Reading a minibinder interface on a bacterial ribonuclease HI family protein

The binder covers a patch of helix and neighbouring loop on a bacterial ribonuclease HI family protein, where aromatic and aliphatic side chains lie among polar groups. All structures here are models, so every effect on binding is a prediction, not a measurement.

Target: MSDKFIVYSDGGSRNNPGPAAAAAIVEGVAYGQYLGVATNNEAEYQGVILALKKLKQVLGARRAKESLVEARMDSQLIARQLSGIYRIEEPGLKPLFVDAWNLSHFDFKKVEFVYVPRAENKRADAEVNRILDAESK

Starting binder, 79 residues: MIILDTENLSPEDREILLELAKKYEDQIKKFIRVLGYDEDDVVTITLERDDDGFYLTVNFFEEEDEDEEPFVAIRKVRR

A model of the two together, with the target as the first chain:
């Protein structure tokens, strides 16, 4: 029987493009990363990448390969691109898509990318804002 | 157009490439489509192996365009 893990991710920038941050909630722990200048969508992808990398780190490679993951985010665009439903129109997202896609298919048994409303993603959103607030001061 | 690169593969590895390409056909097609390539673009798939198993490398280039970078798209680990 495969264990199932839920992760949350978020990303955003001020001025789009502008100062940007990514965040992930993995097993109750918040992780964040300042990205420098990026777009909202680039930051969202970086959040997904951060979430999957941290989950792999928490589980270890062997356990991760046997695990099911539900990756939750408040961007329907990113969730649908990673699910193979939408094309990527922004060339700058292609390398980030490749990184997220490879993590999801190589390091875990299965990753499902799921849209959730912003109200259900508040911890990740708060971490993004914490990082951006700290950087602007 | 998807081309399976069997050059320099042993007969055993050729069969593995064919099996993996067939098994992951839908994932490969989704990956190619999301990245903006279509059925008229040339895509070459190569088989590679490492200590954890086999994986497929998807290469996006035309014969006269050497600037395109290959991407690792799908990795199957069985052993």
């Amino acid at each position: 029987m495969s264990d199932k893990f839920i992760v949350y991710s978020d990303g955003g920038s001020r001025n789009n493009p502008g100062p940007a941050a990514a965040a992930a909630i993995v097993e109750g722990v918040a992780y964040g990363q300042y990205l420098g200048v990026a777009t909202n969508n680039e930051a969202e992808y970086q959040g997904v990448i951060l979430a999957l990398k941290k989950l792999k780190q928490v589980l270890g490679a062997r356990r991760a390969k046997e695990s099911l993951v539900e990756a939750r985010m408040d961007s329907q665009l990113i969730a649908r691109q990673l699910s193979g439903i939408y094309r990527i129109e922004e060339p700058g997202l292609k390398p980030l898509f490749v990184d997220a896609w490879n993590l999801s298919h190589f390091d875990f048994k299965k990753v499902e990318f799921v849209y959730v409303p912003r109200a259900e993603n508040k911890r990740a959103d708060a971490e993004v804002n914490r990082i951006l607030d700290a950087e602007s001061k | 157009m998807i081309i399976l690169d069997t050059e320099n593969l042993s007969p055993e590895d050729r069969e593995i490439l064919l099996e993996l390409a067939k098994k992951y056909e839908d994932q490969i097609k989704k990956f190619i489509r999301v990245l903006g390539y279509d059925e008229d673009d040339v895509v070459t798939i190569t088989l590679e192996r490492d200590d954890d198993g086999f994986y497929l490398t998807v290469n996006f280039f035309e014969e006269e365009d050497e600037d395109e970078e290959p991407f690792v798209a799908i990795r199957k680990v069985r052993r």

Initially, the binder's first helix meets target G84, I88, K94, F97, V98 and W101, while its fourth strand reaches target V98, N102 and F106. Each variant is compared with the reference, the best design so far. Swapped residues always belong to the binder.

1. Q: F54, on the third strand, has no lasting target contact. Does F54→E cost any binding?

A: No, predicted binding holds, and the reference stays. Glutamate makes no lasting contact either, which probably explains the tie.

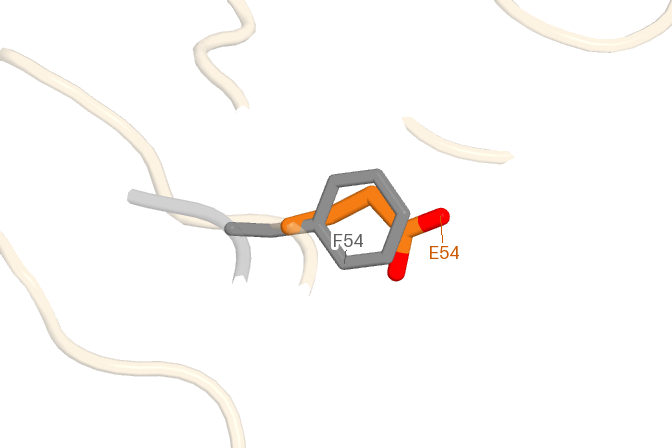
F54→E, with no target residue near enough to draw; close-ups show old side chains gray, new ones orange and target residues blue. Each close-up shows one of several predicted models, with close polar atoms joined by dashes; some don't hold up in repeat predictions, and the text doesn't count them.

2. Q: Helix residue V34 rests on target G84, I88 and F97, with a backbone hydrogen bond to I88; strand residue I74 grazes target F106. Can V34→T with I74→P out-bind the reference?

A: No, it is predicted to fall short. The model finds no reliable placement, so neither swap can be singled out.

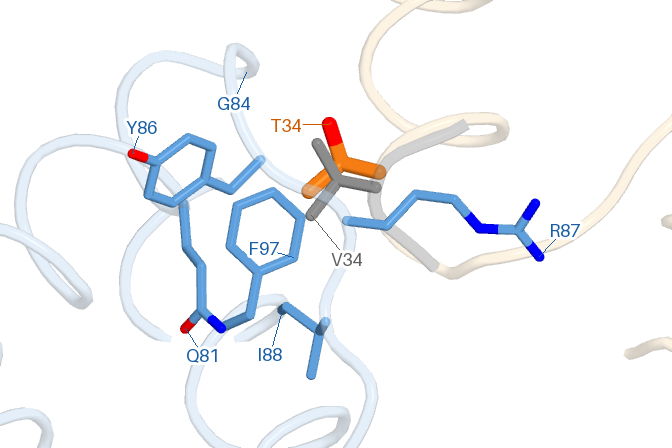
V34→T beside target G84, I88 and F97.

3. Q: F31 lies against target F97, V98 and W101, L35 against target K94, F97 and V98, and loop residue G36 brushes target R87. Where does F31→Y with L35→F and G36→L stand?

A: Behind the reference, by prediction, with its position uncertain. Enlarging all these side chains may crowd the interface.

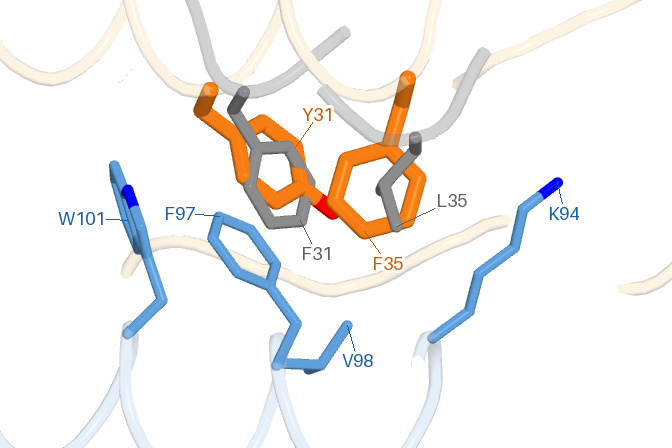
L35→F and F31→Y near target K94, F97, V98 and W101.

4. Q: R33 hydrogen-bonds to the backbone of target G84, L35's backbone bonds to target K94, and loop residue D38 has no stable contact. Are R33→E, L35→I and D38→W a help, a hindrance or neither?

A: A predicted hindrance. No dependable arrangement emerges to separate the effects of altered charge and shape.

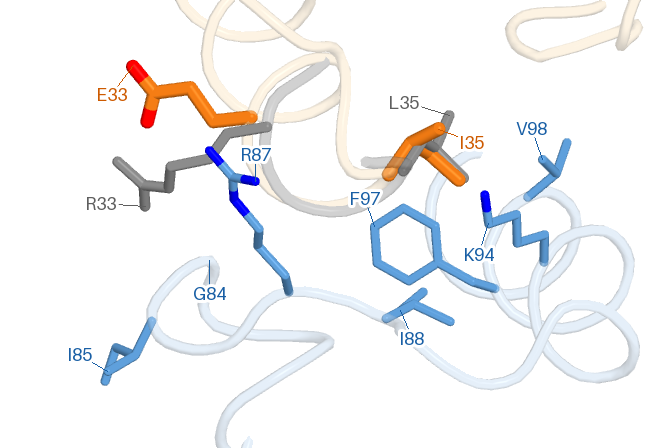
L35→I and R33→E near target G84, R87, K94 and F97.

5. Q: F31 and L35 share target F97 and V98. Does F31→W with L35→Y make a stronger binder or a weaker one?

A: A weaker one is expected, and its docking is uncertain. This hydrophobic patch may lack room for larger rings.

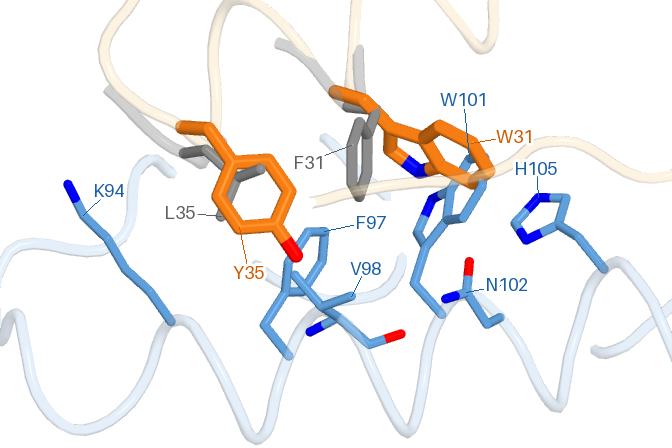
L35→Y and F31→W, overlaid on the earlier pose, near target F97, V98 and W101.

6. Q: V34 contacts target G84, I88 and F97, and strand residue R75 leans on target F106. What follows from V34→T with R75→M?

A: Greatly enhanced predicted binding, making this the reference. The binder shifts: T34 keeps target I88 and F97, M75 meets target W101, and I74's backbone bonds to target N102, while R33 loses its bond to target G84. Flexible, nonpolar methionine plausibly suits the tryptophan ring, though neither swap is tested alone.

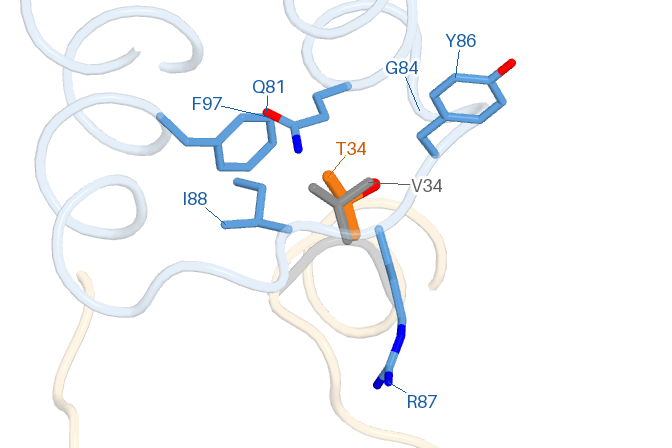
V34→T among target G84, R87, I88 and F97.

7. Q: F31 covers target F97, V98 and W101, and T34 shares a backbone bond with target I88. Do F31→L and T34→P cost any binding?

A: Yes, the predicted loss is large, with no trustworthy placement. Leucine removes an aromatic face and proline tends to disrupt helices; either could be responsible.

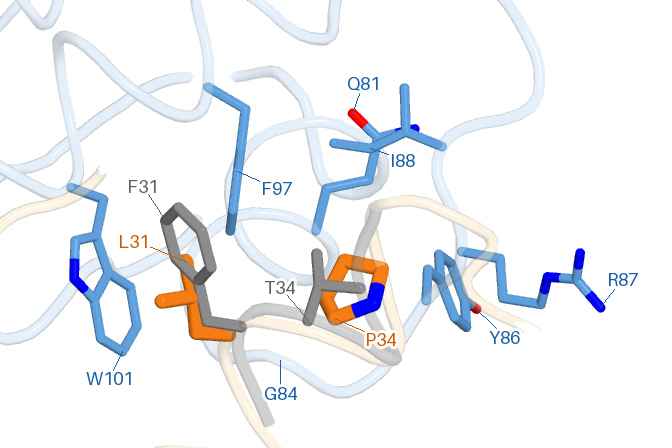
T34→P and F31→L near target I88, F97 and W101.

8. Q: L35 touches target K94, F97 and V98, and G36 skims target R87 and I88. Loop residue R78 lies along target K65 and F106, bonding to the backbone of F106 and F108. Can L35→I, G36→L and R78→E out-bind the reference?

A: No, the prediction falls far short, and the binder's position is unresolved. One possible cause is that glutamate cannot donate arginine's hydrogen bonds.

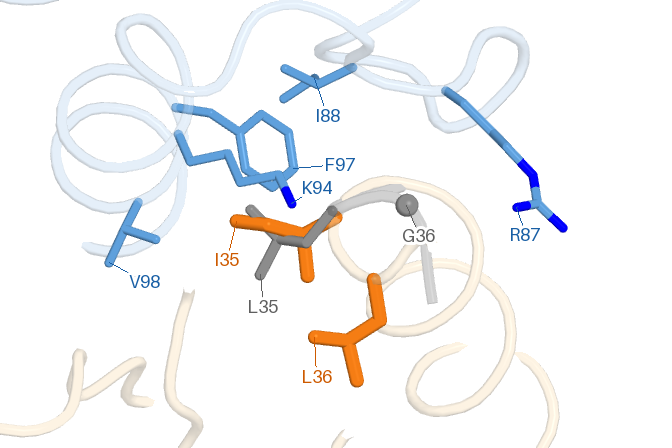
L35→I and G36→L near target R87, I88, K94 and F97.

9. Q: I74 bonds through its backbone to target N102. Where does I74→P stand?

A: Ahead in predicted binding, and it becomes the reference. P74 keeps the bond, and binder D52 reaches target F106, although A73 loosens from target V98 and R33 nears the like-charged target R87. Proline may stiffen the strand usefully. It accompanied a loss in variant 2, so the surrounding sequence seems to matter.

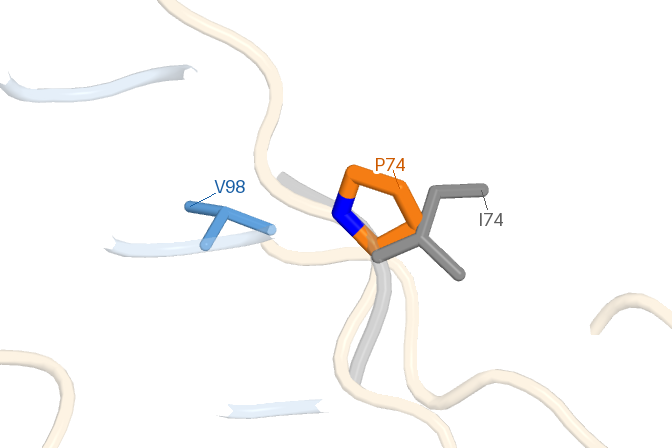
I74→P with target V98.

10. Q: R33 sits near the similarly positive target R87, and loop residue D52 touches target F106. What is the verdict on R33→D with D52→I?

A: A major hindrance, as modelled. D33 forms a salt bridge and a backbone hydrogen bond with target R87, but the binder shifts, I52 has no lasting contact, and R78 loses its bond to target F106. The new charge pair apparently cannot offset the other changes.

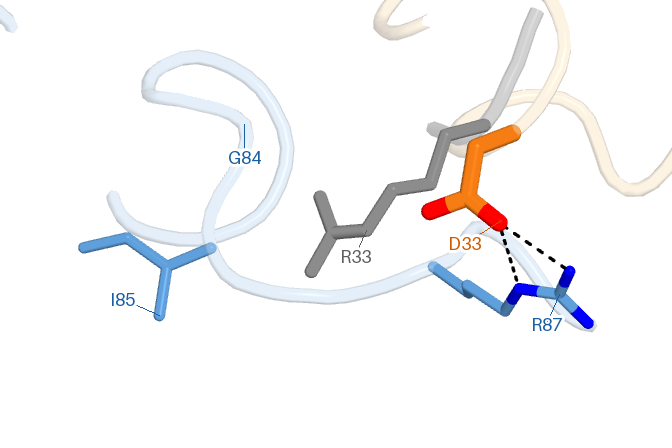
R33→D beside target G84, I85 and R87.

11. Q: On the fourth strand, F71 rests against target K94 and P95, and A73 just reaches target V98. Does F71→Y with A73→T bind more strongly or more weakly?

A: Far more weakly, the model predicts. T73 presses on target V98, while Y71 only grazes target K94, P95 and V98. Extra bulk at 73 may lever the ring away.

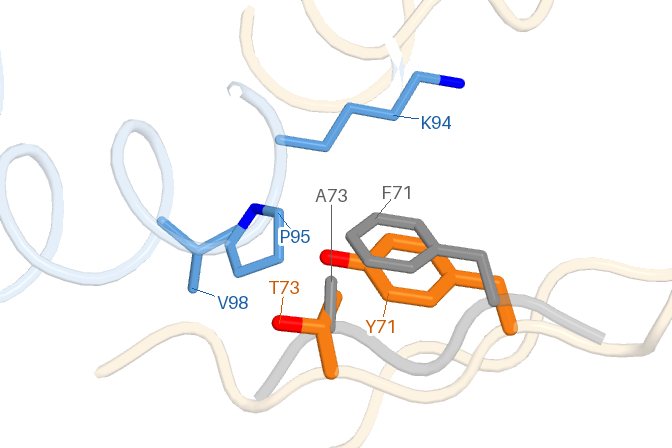
F71→Y and A73→T facing target K94, P95 and V98.

12. Q: L35 spans target K94, F97 and V98. What does L35→V do to binding?

A: It reduces predicted binding. V35 keeps target K94 and F97 but misses V98, which binder F71 now touches. Valine is probably too short; since larger residues also appeared only in losing variants, leucine's shape may matter too.

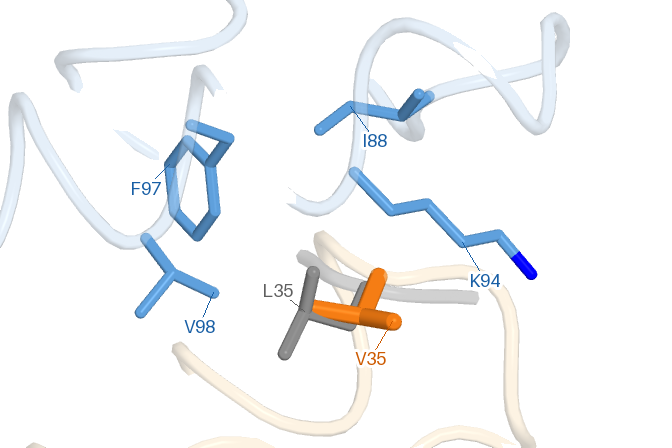
L35→V among target I88, K94, F97 and V98.

13. Q: L35 sits against target K94, F97 and V98, and loop residue Y37 brushes target R87 and K94. Strand residue K76 touches target N102 and F106, its backbone bonding to N102. Do L35→F, Y37→D and K76→R cost any binding?

A: Yes, a great deal by prediction, and no convincing complex forms. A ring at 35 is again suspect, but is not isolated.

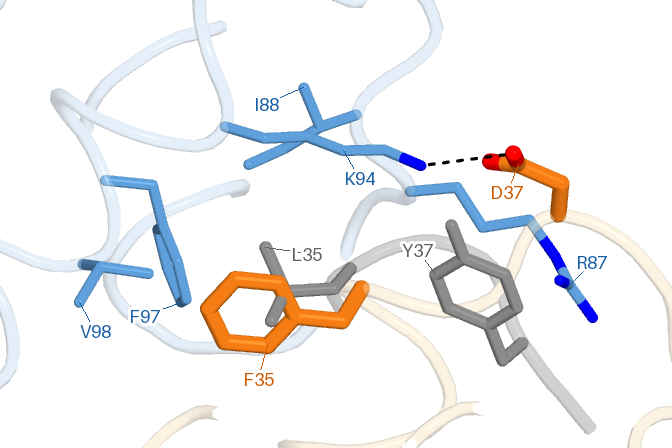
L35→F and Y37→D near target R87, K94, F97 and V98.

14. Q: In the helix, Q27 grazes target W101 and H105, while K30 touches target G84 and bonds to the backbone of target S83. R49, on the second strand, has no stable contact. Can Q27→K, K30→V and R49→K out-bind the reference?

A: Yes, the variant is predicted to, and becomes the reference. K27 lies along target W101 and H105, hydrogen-bonding to H105; V30 also meets W101, and K49 stays clear. R78 adds a bond to the backbone of target K65. Fuller coverage of the tryptophan is a plausible reason, though the swaps share the credit.

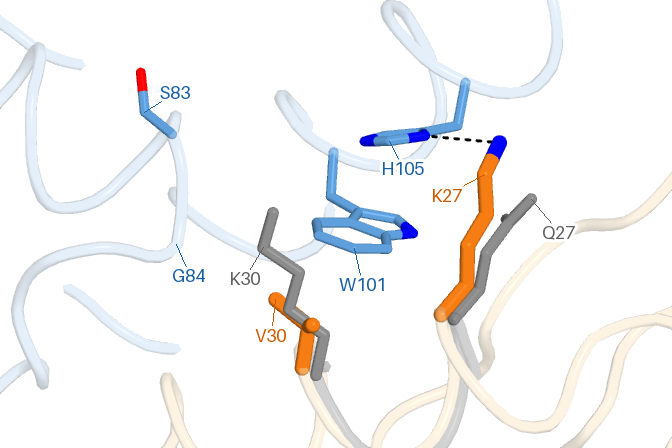
Q27→K and K30→V near target S83, G84, W101 and H105.

15. Q: F71 contacts target K94 and P95, and R78 bonds to the backbone of target K65, F106 and F108. Where does F71→Y with R78→I stand?

A: Behind the reference in the model. Y71 bonds to the backbone of target K94 but leaves P95, and I78 retains only contact with target F106. Losing arginine's hydrogen bonds probably contributes.

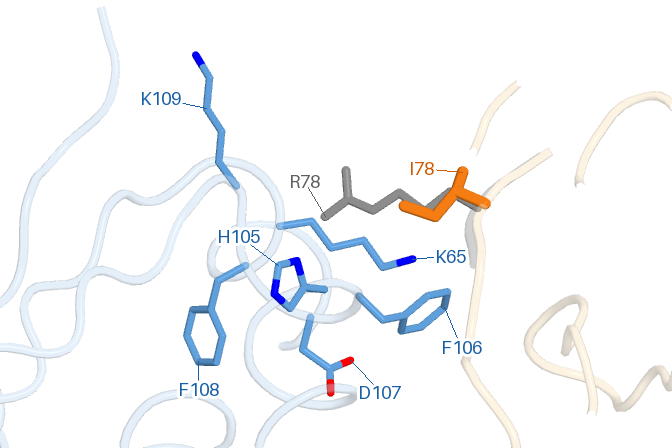
R78→I near target K65, F106 and F108.

16. Q: F31 sits against target F97, V98 and W101. Is F31→N a help, a hindrance or neither?

A: A severe predicted hindrance, leaving no credible docking. Small, polar asparagine is likely a poor partner for this hydrophobic surface.

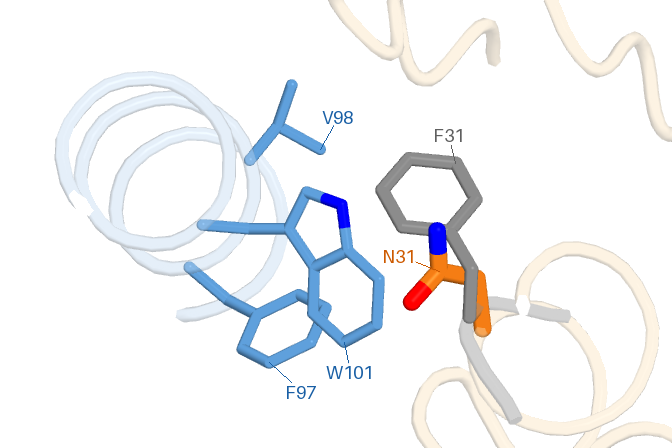
F31→N, overlaid on the earlier pose, near target F97, V98 and W101.

17. Q: A73 lightly touches target V98. Does A73→E give a stronger binder or a weaker one?

A: A much weaker one is expected. E73 presses against target V98, and binder F71 loses target P95. As with threonine, a larger polar group seems to unseat the neighbouring ring.

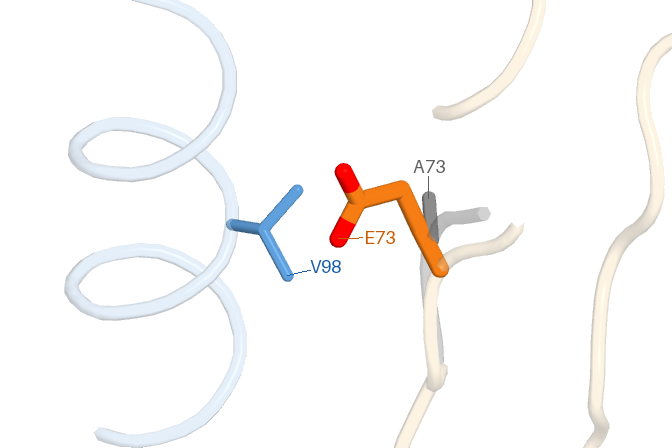
A73→E beside target V98.

18. Q: T34 contacts target I88 and F97, L35 target K94, F97 and V98, and K76 target N102 and F106. What follows from T34→A, L35→I and K76→Q?

A: Sharply reduced predicted binding. A34 keeps its backbone bond to target I88 but no longer nestles against it, and I35 loses target V98 and the bond to K94. Q76 preserves lysine's contacts, while K27 and R78 lose hydrogen bonds. Looser helix packing is a likely contributor.

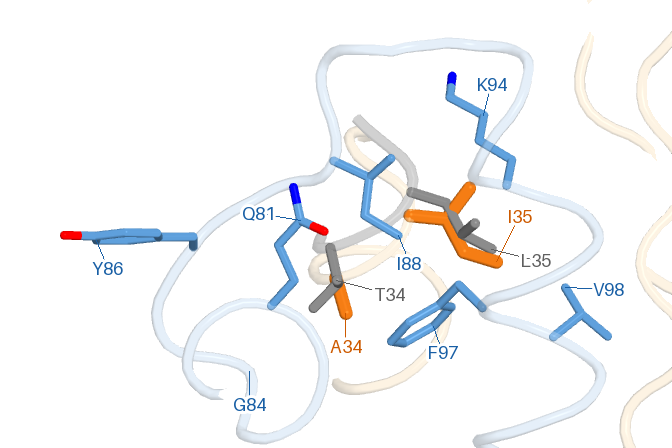
T34→A and L35→I near target I88, K94, F97 and V98.

19. Q: F31 bridges target F97, V98 and W101. Does F31→A cost any binding?

A: Yes, a large loss is predicted. A31 reaches only target W101, V30 leaves that tryptophan, and K27 loses its bond to target H105. A new salt bridge between binder D52 and target K65 does not compensate, suggesting that the phenyl ring seats the helix.

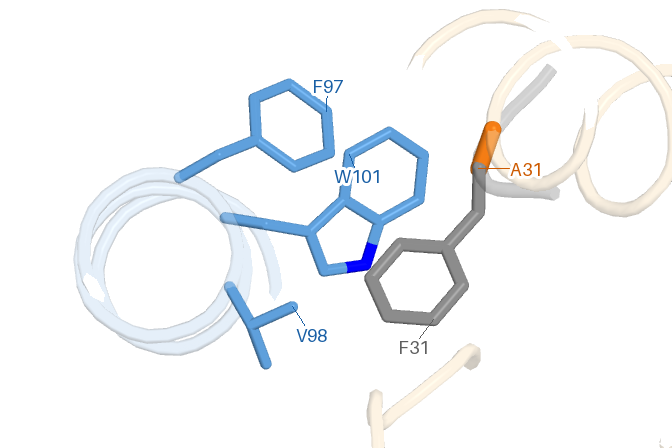
F31→A facing target F97, V98 and W101.

The best design overall is variant 14, carrying Q27→K, K30→V, V34→T, R49→K, I74→P and R75→M. Its modelled interface is confident, and it is predicted to bind far better than the start.

Final binder: MIILDTENLSPEDREILLELAKKYEDKIKVFIRTLGYDEDDVVTITLEKDDDGFYLTVNFFEEEDEDEEPFVAPMKVRR

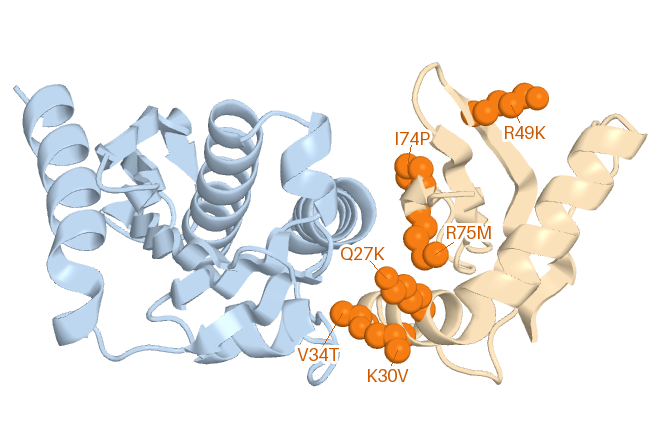
The final complex, with the target pale blue, the binder pale orange and side chains changed from the start as orange spheres.

The predictions favor a closely fitted hydrophobic centre: binder F31 against target F97, V98 and W101, with leucine at 35 across target K94, F97 and V98. They favor threonine at 34 beside target I88, and lysine at 27, valine at 30 and methionine at 75 around target W101, although these arrived in combinations. Along the fourth strand, they favor phenylalanine at 71, a small alanine at 73 and, in this setting, proline at 74, with the backbone at 74 and 76 bonding to target N102. Just beyond, arginine at 78 supplies hydrogen bonds to the target's backbone.

The models argue against shrinking 31 or 35 and against larger polar groups at 73. Less directly, they discourage bigger rings at 31 and 35, replacing R78, and accepting a new salt bridge when the surrounding fit suffers.